The starting design is a 112-residue nanobody, modelled against a patch of strands, loops and a helix on 8-oxo-dGTP diphosphatase from Rubritalea. All structures here are computed rather than measured, as is every verdict on whether a change helps binding, hurts it or leaves it alone.

Target sequence: MPTDSRMSAEISSEARIMEVVCAVLFDQQGKVLVCQRPEGKMLAGKWEFPGGKVDAGESFEEALHREMHEELDCEVLIRRKLSPVLHAYESLTIRLHPFVCSLGEDLPRALEHAAISWVESSELNNLDLACADREIANELLLSS

Starting nanobody: EVQLVESGGGLVQAGGSLRLSCVASGIDLSDTDLAWYRQPPGNERDWVATIMDESLNYADSVKGRFTVSRDNAKNTLYLQMNSLEPEDTATYYCWDFVYLIWGQGTLVTVSS

Here is the predicted structure of the unmutated complex.
């Protein structure tokens, strides 16, 4: 559900867009990290690329590094920003900003997710991904 | 525009060797991370080897037989394949992790 209101020239019925960042994080074997959403959250049990909401006053890169530390206890090297994905859920629209990343020295640990997994990009079709994350996965597969 | 073009594939007898090349244009190989993949006939693409920064990593099935190298002056990634086996028959692709692009592939056929 929307948690904020938008105060532009429009009517009060407008949905709010939430800015979210995520990492398309490759390991040294070319596998990509996916994380399973925990119980008690929206889309529980679905898989996603790790990330989260951008806080007030943060850049997208700052948010990404903060989320990687908070969720996975790891550092990443940001290599490139991908085109954002806009996805409307029933009561909430998100704008997902994906970043291609390579893994630093520390291995990720599941601090908040139900599970984490390193998968081949080709295996992304077999995962129950959240809708916005599916669009990113499709771009990875179409590049093949 | 960014392009990767593989070459060097062909027919080789088991036990033989081939060297594949992946020439990049529109990017400097020193500024990116690269991999070799292969797609056996009727199967999905499999990871073969990765070069990230200065780290080299190989799939277990090719360790000790395949060697990746990079010549930044020629903007070329190489895959030296030795002791080839029929199971190595595949179309070989290079992949760029930063720009998310594939080459068009080069076919390697290893006869028994």
């Amino acid at each position: 559900m929307p948690t904020d209101s938008r105060m532009s020239a429009e009517i009060s019925s407008e949905a709010r867009i939430m800015e979210v960042v995520c990492a398309v994080l490759f390991d040294q074997q070319g596998k990509v990290l996916v994380c399973q959403r925990p119980e008690g959250k929206m889309l529980a049990g679905k898989w996603e690329f790790p990330g989260g909401k951008v806080d007030a006053g943060e850049s997208f890169e700052e948010a990404l590094h903060r989320e990687m530390h908070e969720e996975l206890d790891c550092e990443v090297l940001i290599r490139r920003k991908l085109s954002p994905v806009l996805h409307a859920y029933e009561s909430l629209t998100i704008r997902l900003h994906p970043f291609v990343c390579s893994l630093g020295e520390d291995l990720p640990r599941a601090l908040e997710h139900a599970a984490i997994s390193w998968v081949e990009s080709s295996e992304l079709n077999n995962l129950d991904l959240a809708c916005a994350d599916r669009e990113i996965a499709n771009e990875l597969l179409l590049s093949s | 525009e960014v392009q990767l073009v593989e070459s060097g594939g062909g027919l080789v007898q088991a036990g033989g060797s081939l060297r594949l090349s992946c020439v990049a244009s529109g990017i400097d190989l020193s500024d990116t991370d690269l991999a070799w993949y292969r797609q056996p006939p009727g199967n999905e693409r499999d990871w073969v080897a990765t070069i990230m920064d200065e780290s080299l990593n190989y799939a277990d099935s090719v360790k000790g037989r395949f060697t990746v190298s990079r010549d930044n002056a020629k903007n070329t990634l190489y895959l030296q394949m030795n002791s080839l086996e029929p199971e190595d028959t595949a179309t070989y692709y290079c992949w760029d992790f930063v720009y998310l692009i594939w080459g068009q592939g080069t076919l390697v056929t290893v006869s028994s």

Residues are numbered sequentially along each chain, with no antibody numbering scheme. The nanobody's CDR3 loop lies across the target's hydrophobic F26, L82, V100 and L140 and runs alongside its R79 and R80. CDR1 also reaches target R79, while CDR2 and nearby framework residues meet the target from D27 to G30. Each candidate is built on the best design so far, called the parent sequence, and compared with it.

The first candidate is L100Q, in CDR3. The binder's leucine nestles among target F26, L82, V100 and L140, with a backbone hydrogen bond to target S143. The variant is predicted to bind much more weakly. It has no reliable modelled placement, but a likely explanation is that a polar amide sheds water to enter this greasy patch and gets little in return.

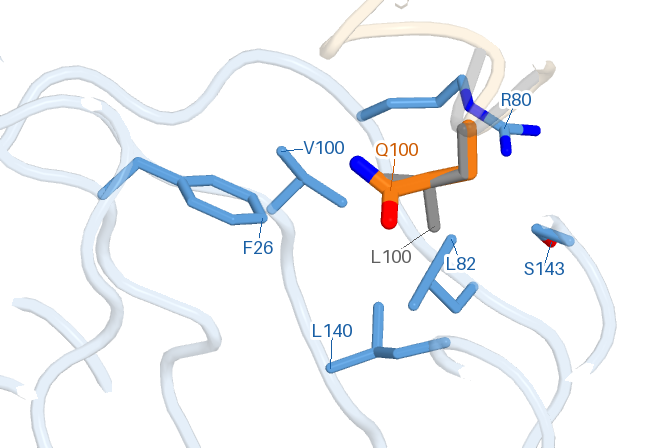
L100Q laid onto the parent's pose near target F26, L82, V100 and L140, with the old side chain gray, the new one orange and target residues blue. Throughout, dashed lines are the polar contacts of just the one model drawn; some don't hold up in repeat predictions, and the text doesn't count them.

V98M changes a CDR3 valine that rests against target R79 and R80 and makes a backbone hydrogen bond to R80. This replacement is computed to be highly unfavorable, and the binding geometry becomes uncertain. Compact valine may let the two chains approach in a way that a longer side chain obstructs.

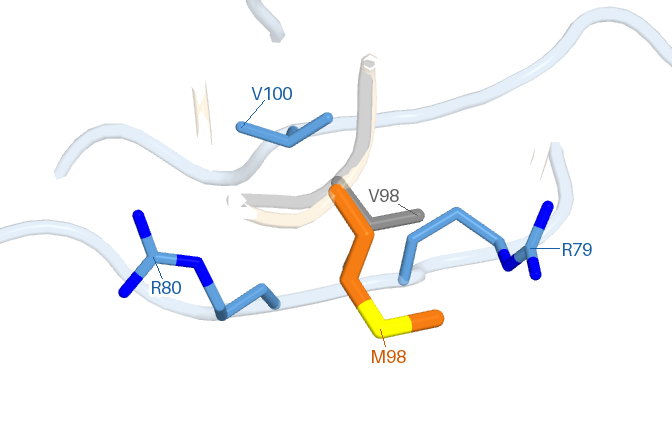
V98M laid onto the parent's pose, beside target R79, R80 and V100.

In CDR1, D33E lengthens an aspartate that forms a salt bridge with target R79. The result is a far poorer predicted binder, with no dependable arrangement to inspect. Since the charge is unchanged, the trouble may lie in where the longer side chain puts it.

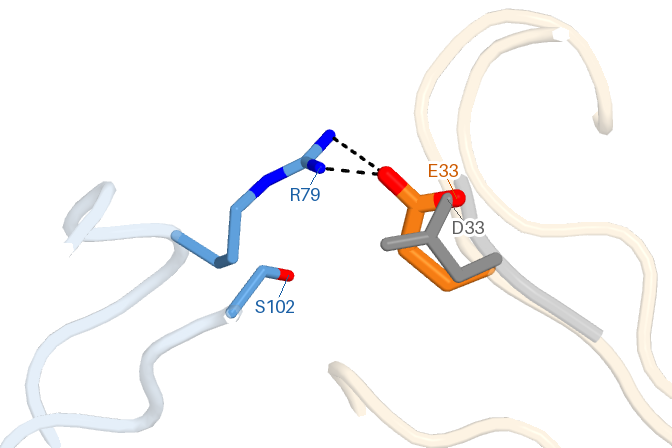
D33E with target R79 and S102.

L100F puts an aromatic ring in place of the binder leucine that touches target F26, L82, V100 and L140. It is predicted to bind worse, though the loss is smaller than with glutamine. Its contacts cannot be assigned with confidence. Hydrophobicity alone seems insufficient here, and a rigid ring may be the wrong shape.

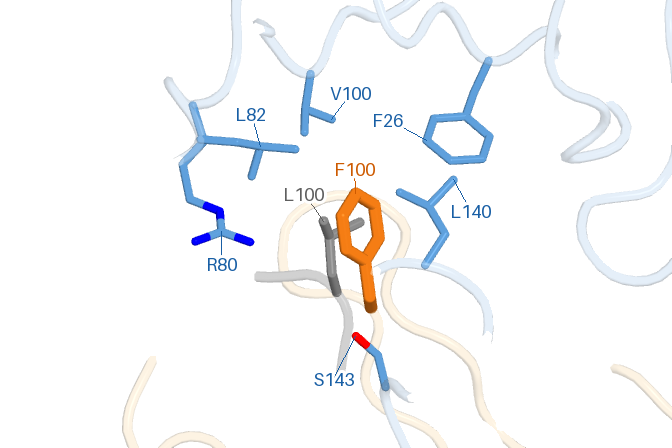
L100F among target F26, L82, V100 and L140.

Next door, Y99F removes the hydroxyl from a binder tyrosine lying against target R80. The replacement is predicted to be tolerated, with binding about the same, and the parent sequence stays as it is. Phenylalanine keeps the R80 contact, which suggests that the hydroxyl adds little.

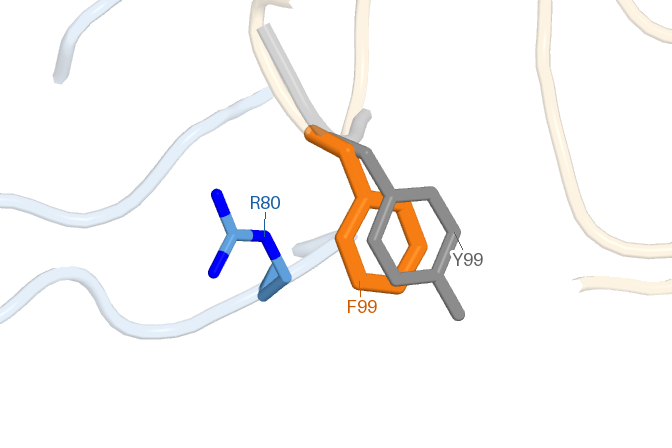
Y99F beside target R80.

T32V+T50N alters two loops at once. Binder T32 in CDR1 only grazes target R79, while T50 in CDR2 sits against target Q28. Together the replacements are predicted to be severely damaging. No trustworthy pose emerges, so contacts cannot explain the loss or assign it to either change.

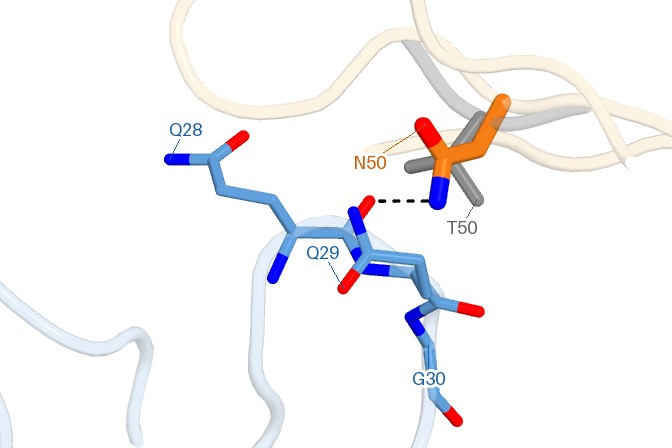
T50N with target Q28, Q29 and G30.

T32A+T50S trims those same threonines, the one at the edge of target R79 and the one against Q28. This candidate is predicted to bind more weakly, by less than the previous pair, and its placement is also unresolved. Threonine's branched shape or hydroxyl may matter at one or both sites, but neither site is changed alone.

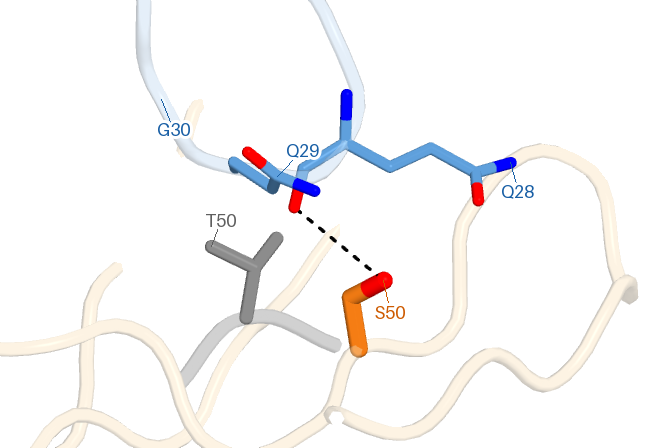
T50S with target Q28, Q29 and G30.

S55K places a long, positively charged side chain in CDR2, where serine just brushes target Q28. The candidate is predicted to bind more tightly and becomes the parent sequence. The lysine reaches target E105 and forms a salt bridge, a plausible source of the gain that a short, neutral serine could not supply.

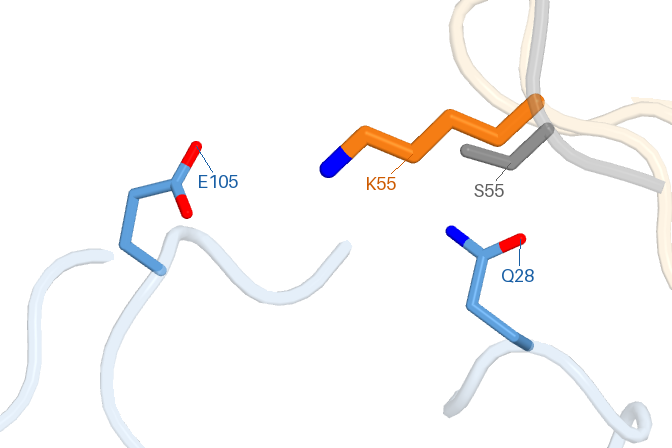
S55K with target Q28 and E105.

On that background comes D33V+F97M. Binder D33 pairs with target R79, and F97 in CDR3 lies against target F26 and G30. The combination is computed to be strongly favorable, and both replacements join K55 in the parent sequence.

The new V33 hardly reaches target R79, and M97 keeps the contact with F26 but not G30. Their neighbors rearrange: binder D53 takes over the salt bridge to R79, binder W95 settles against F26 and G30, and binder D31 loses its backbone hydrogen bond to R79. The benefit may come from this reshuffling, in which other residues pick up the vacated contacts, although neither replacement can be credited alone.

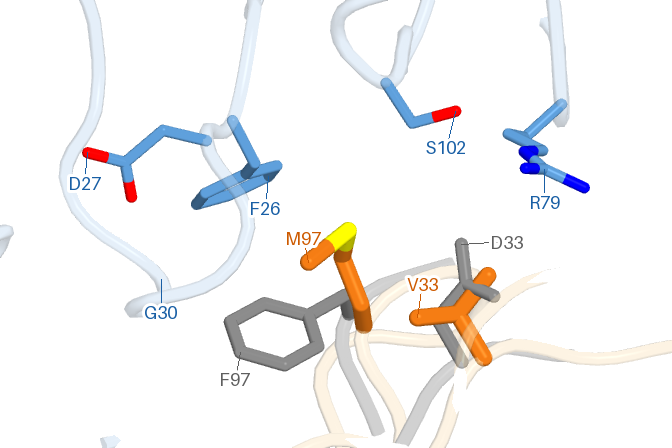
D33V+F97M with target F26, G30 and R79.

D53G+L100M changes the binder aspartate now paired with target R79 and the leucine that, in this parent sequence, touches target F26 and L140. The candidate is predicted to bind much worse. Glycine makes no lasting target contact, while methionine reaches F26, L82, V100 and L140. The lost salt bridge is a natural suspect, but methionine may carry its own cost despite its wider reach.

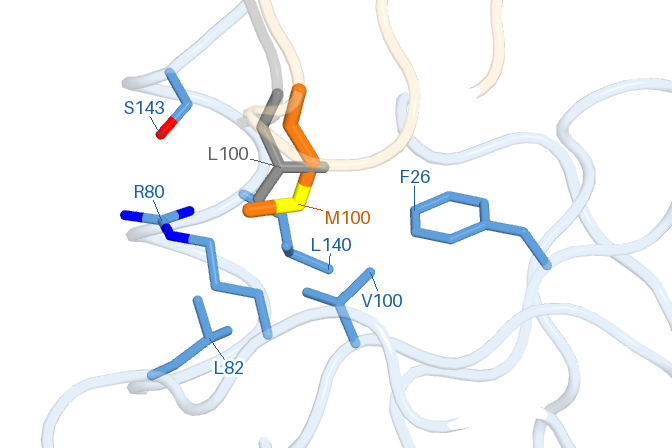
L100M among target F26, L82, V100 and L140.

D53S+N57G shortens two CDR2 residues, the aspartate bridging to target R79 and an asparagine resting on target Q28. This is a poorer predicted binder. Both new residues only skim their former partners, and a new backbone hydrogen bond from binder K55 to Q28 apparently cannot compensate. Losing the charge pair, the cover over Q28 or both could account for the result.

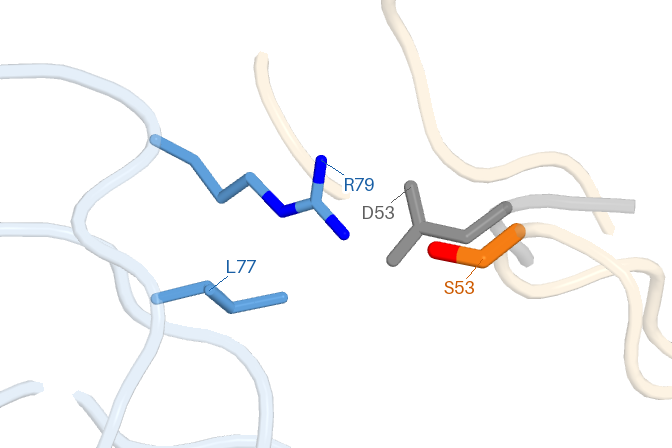
D53S near target L77 and R79.

In K55L+L100M, the lysine being replaced no longer has a steady target contact in the current parent sequence, while binder L100 touches target F26 and L140. The pair is computed to be very unfavorable. L55 makes glancing contact with target Q28, M100 again spreads over the hydrophobic patch, and binder M52 loses touch with target S102. L100M is common to two large losses, hinting that branched leucine fits better than flexible methionine, though methionine is never tested alone.

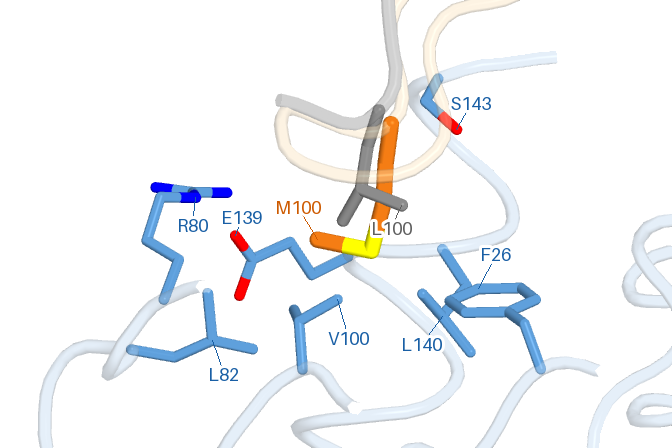
L100M with target F26, L82, V100, E139 and L140.

V98G+Y99N replaces the CDR3 residues that lie along the target's arginines, the valine against R79 and R80 and the tyrosine against R80. Binding is predicted to be far weaker, and the nanobody has no well-defined position. Arginine's hydrocarbon stem and flat tip offer a surface for packing, which glycine and asparagine probably cover poorly. Glycine may also loosen the loop.

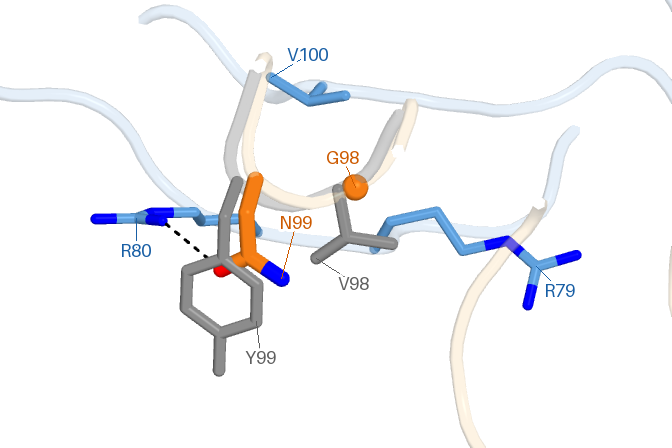
V98G+Y99N beside target R79, R80 and V100.

L29I+N57F combines a change at a CDR1 leucine that has no persistent target contact with one at the CDR2 asparagine on target Q28. The pair is predicted to be advantageous and is carried into the parent sequence. I29 likewise makes no steady contact, while F57 lies against Q28. The ring may give the glutamine a broader surface to rest on, although an indirect effect of I29 on loop shape cannot be excluded.

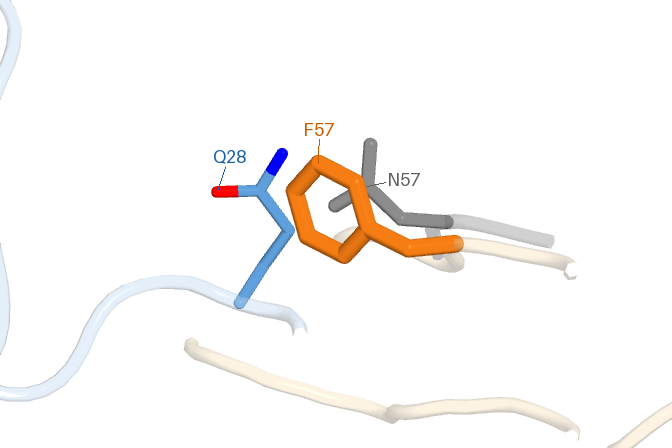
N57F beside target Q28.

F57L+V98I replaces that ring on target Q28 and enlarges the binder valine beside target R79 and R80. This candidate is predicted to bind much more weakly. Both positions keep their partners, including the backbone hydrogen bond to R80, but binder L100 loses contact with target L82. A bulkier residue at 98 might nudge CDR3 out of place, though such modest contact changes do not fully explain so large a loss.

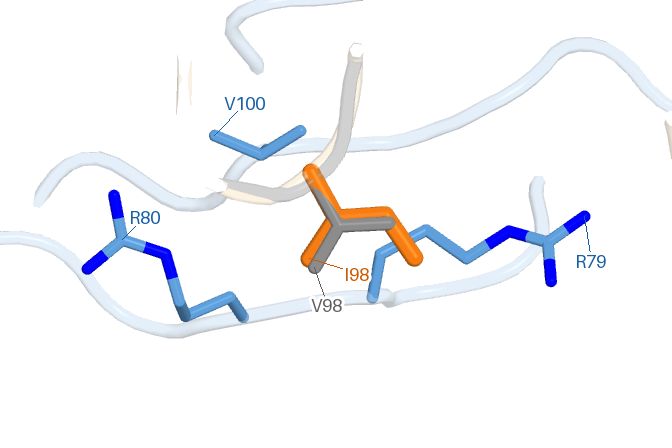
V98I beside target R79, R80 and V100.

The best design overall is therefore L29I+D33V+S55K+N57F+F97M. It is predicted to bind far better than the starting nanobody, and its interface is modelled with confidence.

Final sequence: EVQLVESGGGLVQAGGSLRLSCVASGIDISDTVLAWYRQPPGNERDWVATIMDEKLFYADSVKGRFTVSRDNAKNTLYLQMNSLEPEDTATYYCWDMVYLIWGQGTLVTVSS

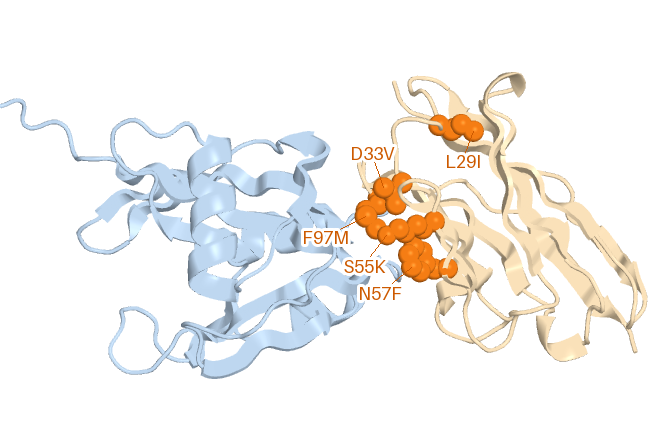
The final complex, with the target pale blue, the binder pale orange and the side chains that differ from the start shown as orange spheres.

Against this target, the predictions favor a closely fitted CDR3. That means leucine at binder position 100 against target F26, L82 and L140, a compact valine at 98 with its backbone hydrogen bond to target R80, and an aromatic ring at 99, either tyrosine or phenylalanine. Binder W95 and M97 add cover over target F26, with M97 favored in combination with V33.

Elsewhere they favor an aspartate within reach of target R79, supplied in the final design by binder D53, and good coverage of target Q28 by binder T50, M52 and F57, the last introduced alongside I29. Lysine is favored over serine at binder position 55, although its salt bridge does not persist.

The predictions argue against glutamine or phenylalanine at binder position 100, methionine at 98 and glutamate at 33. On the less direct evidence of paired replacements, they also discourage methionine at 100, isoleucine at 98, shrinking 98 and 99 together, removing the charge at 53, and disturbing the threonines at 32 and 50.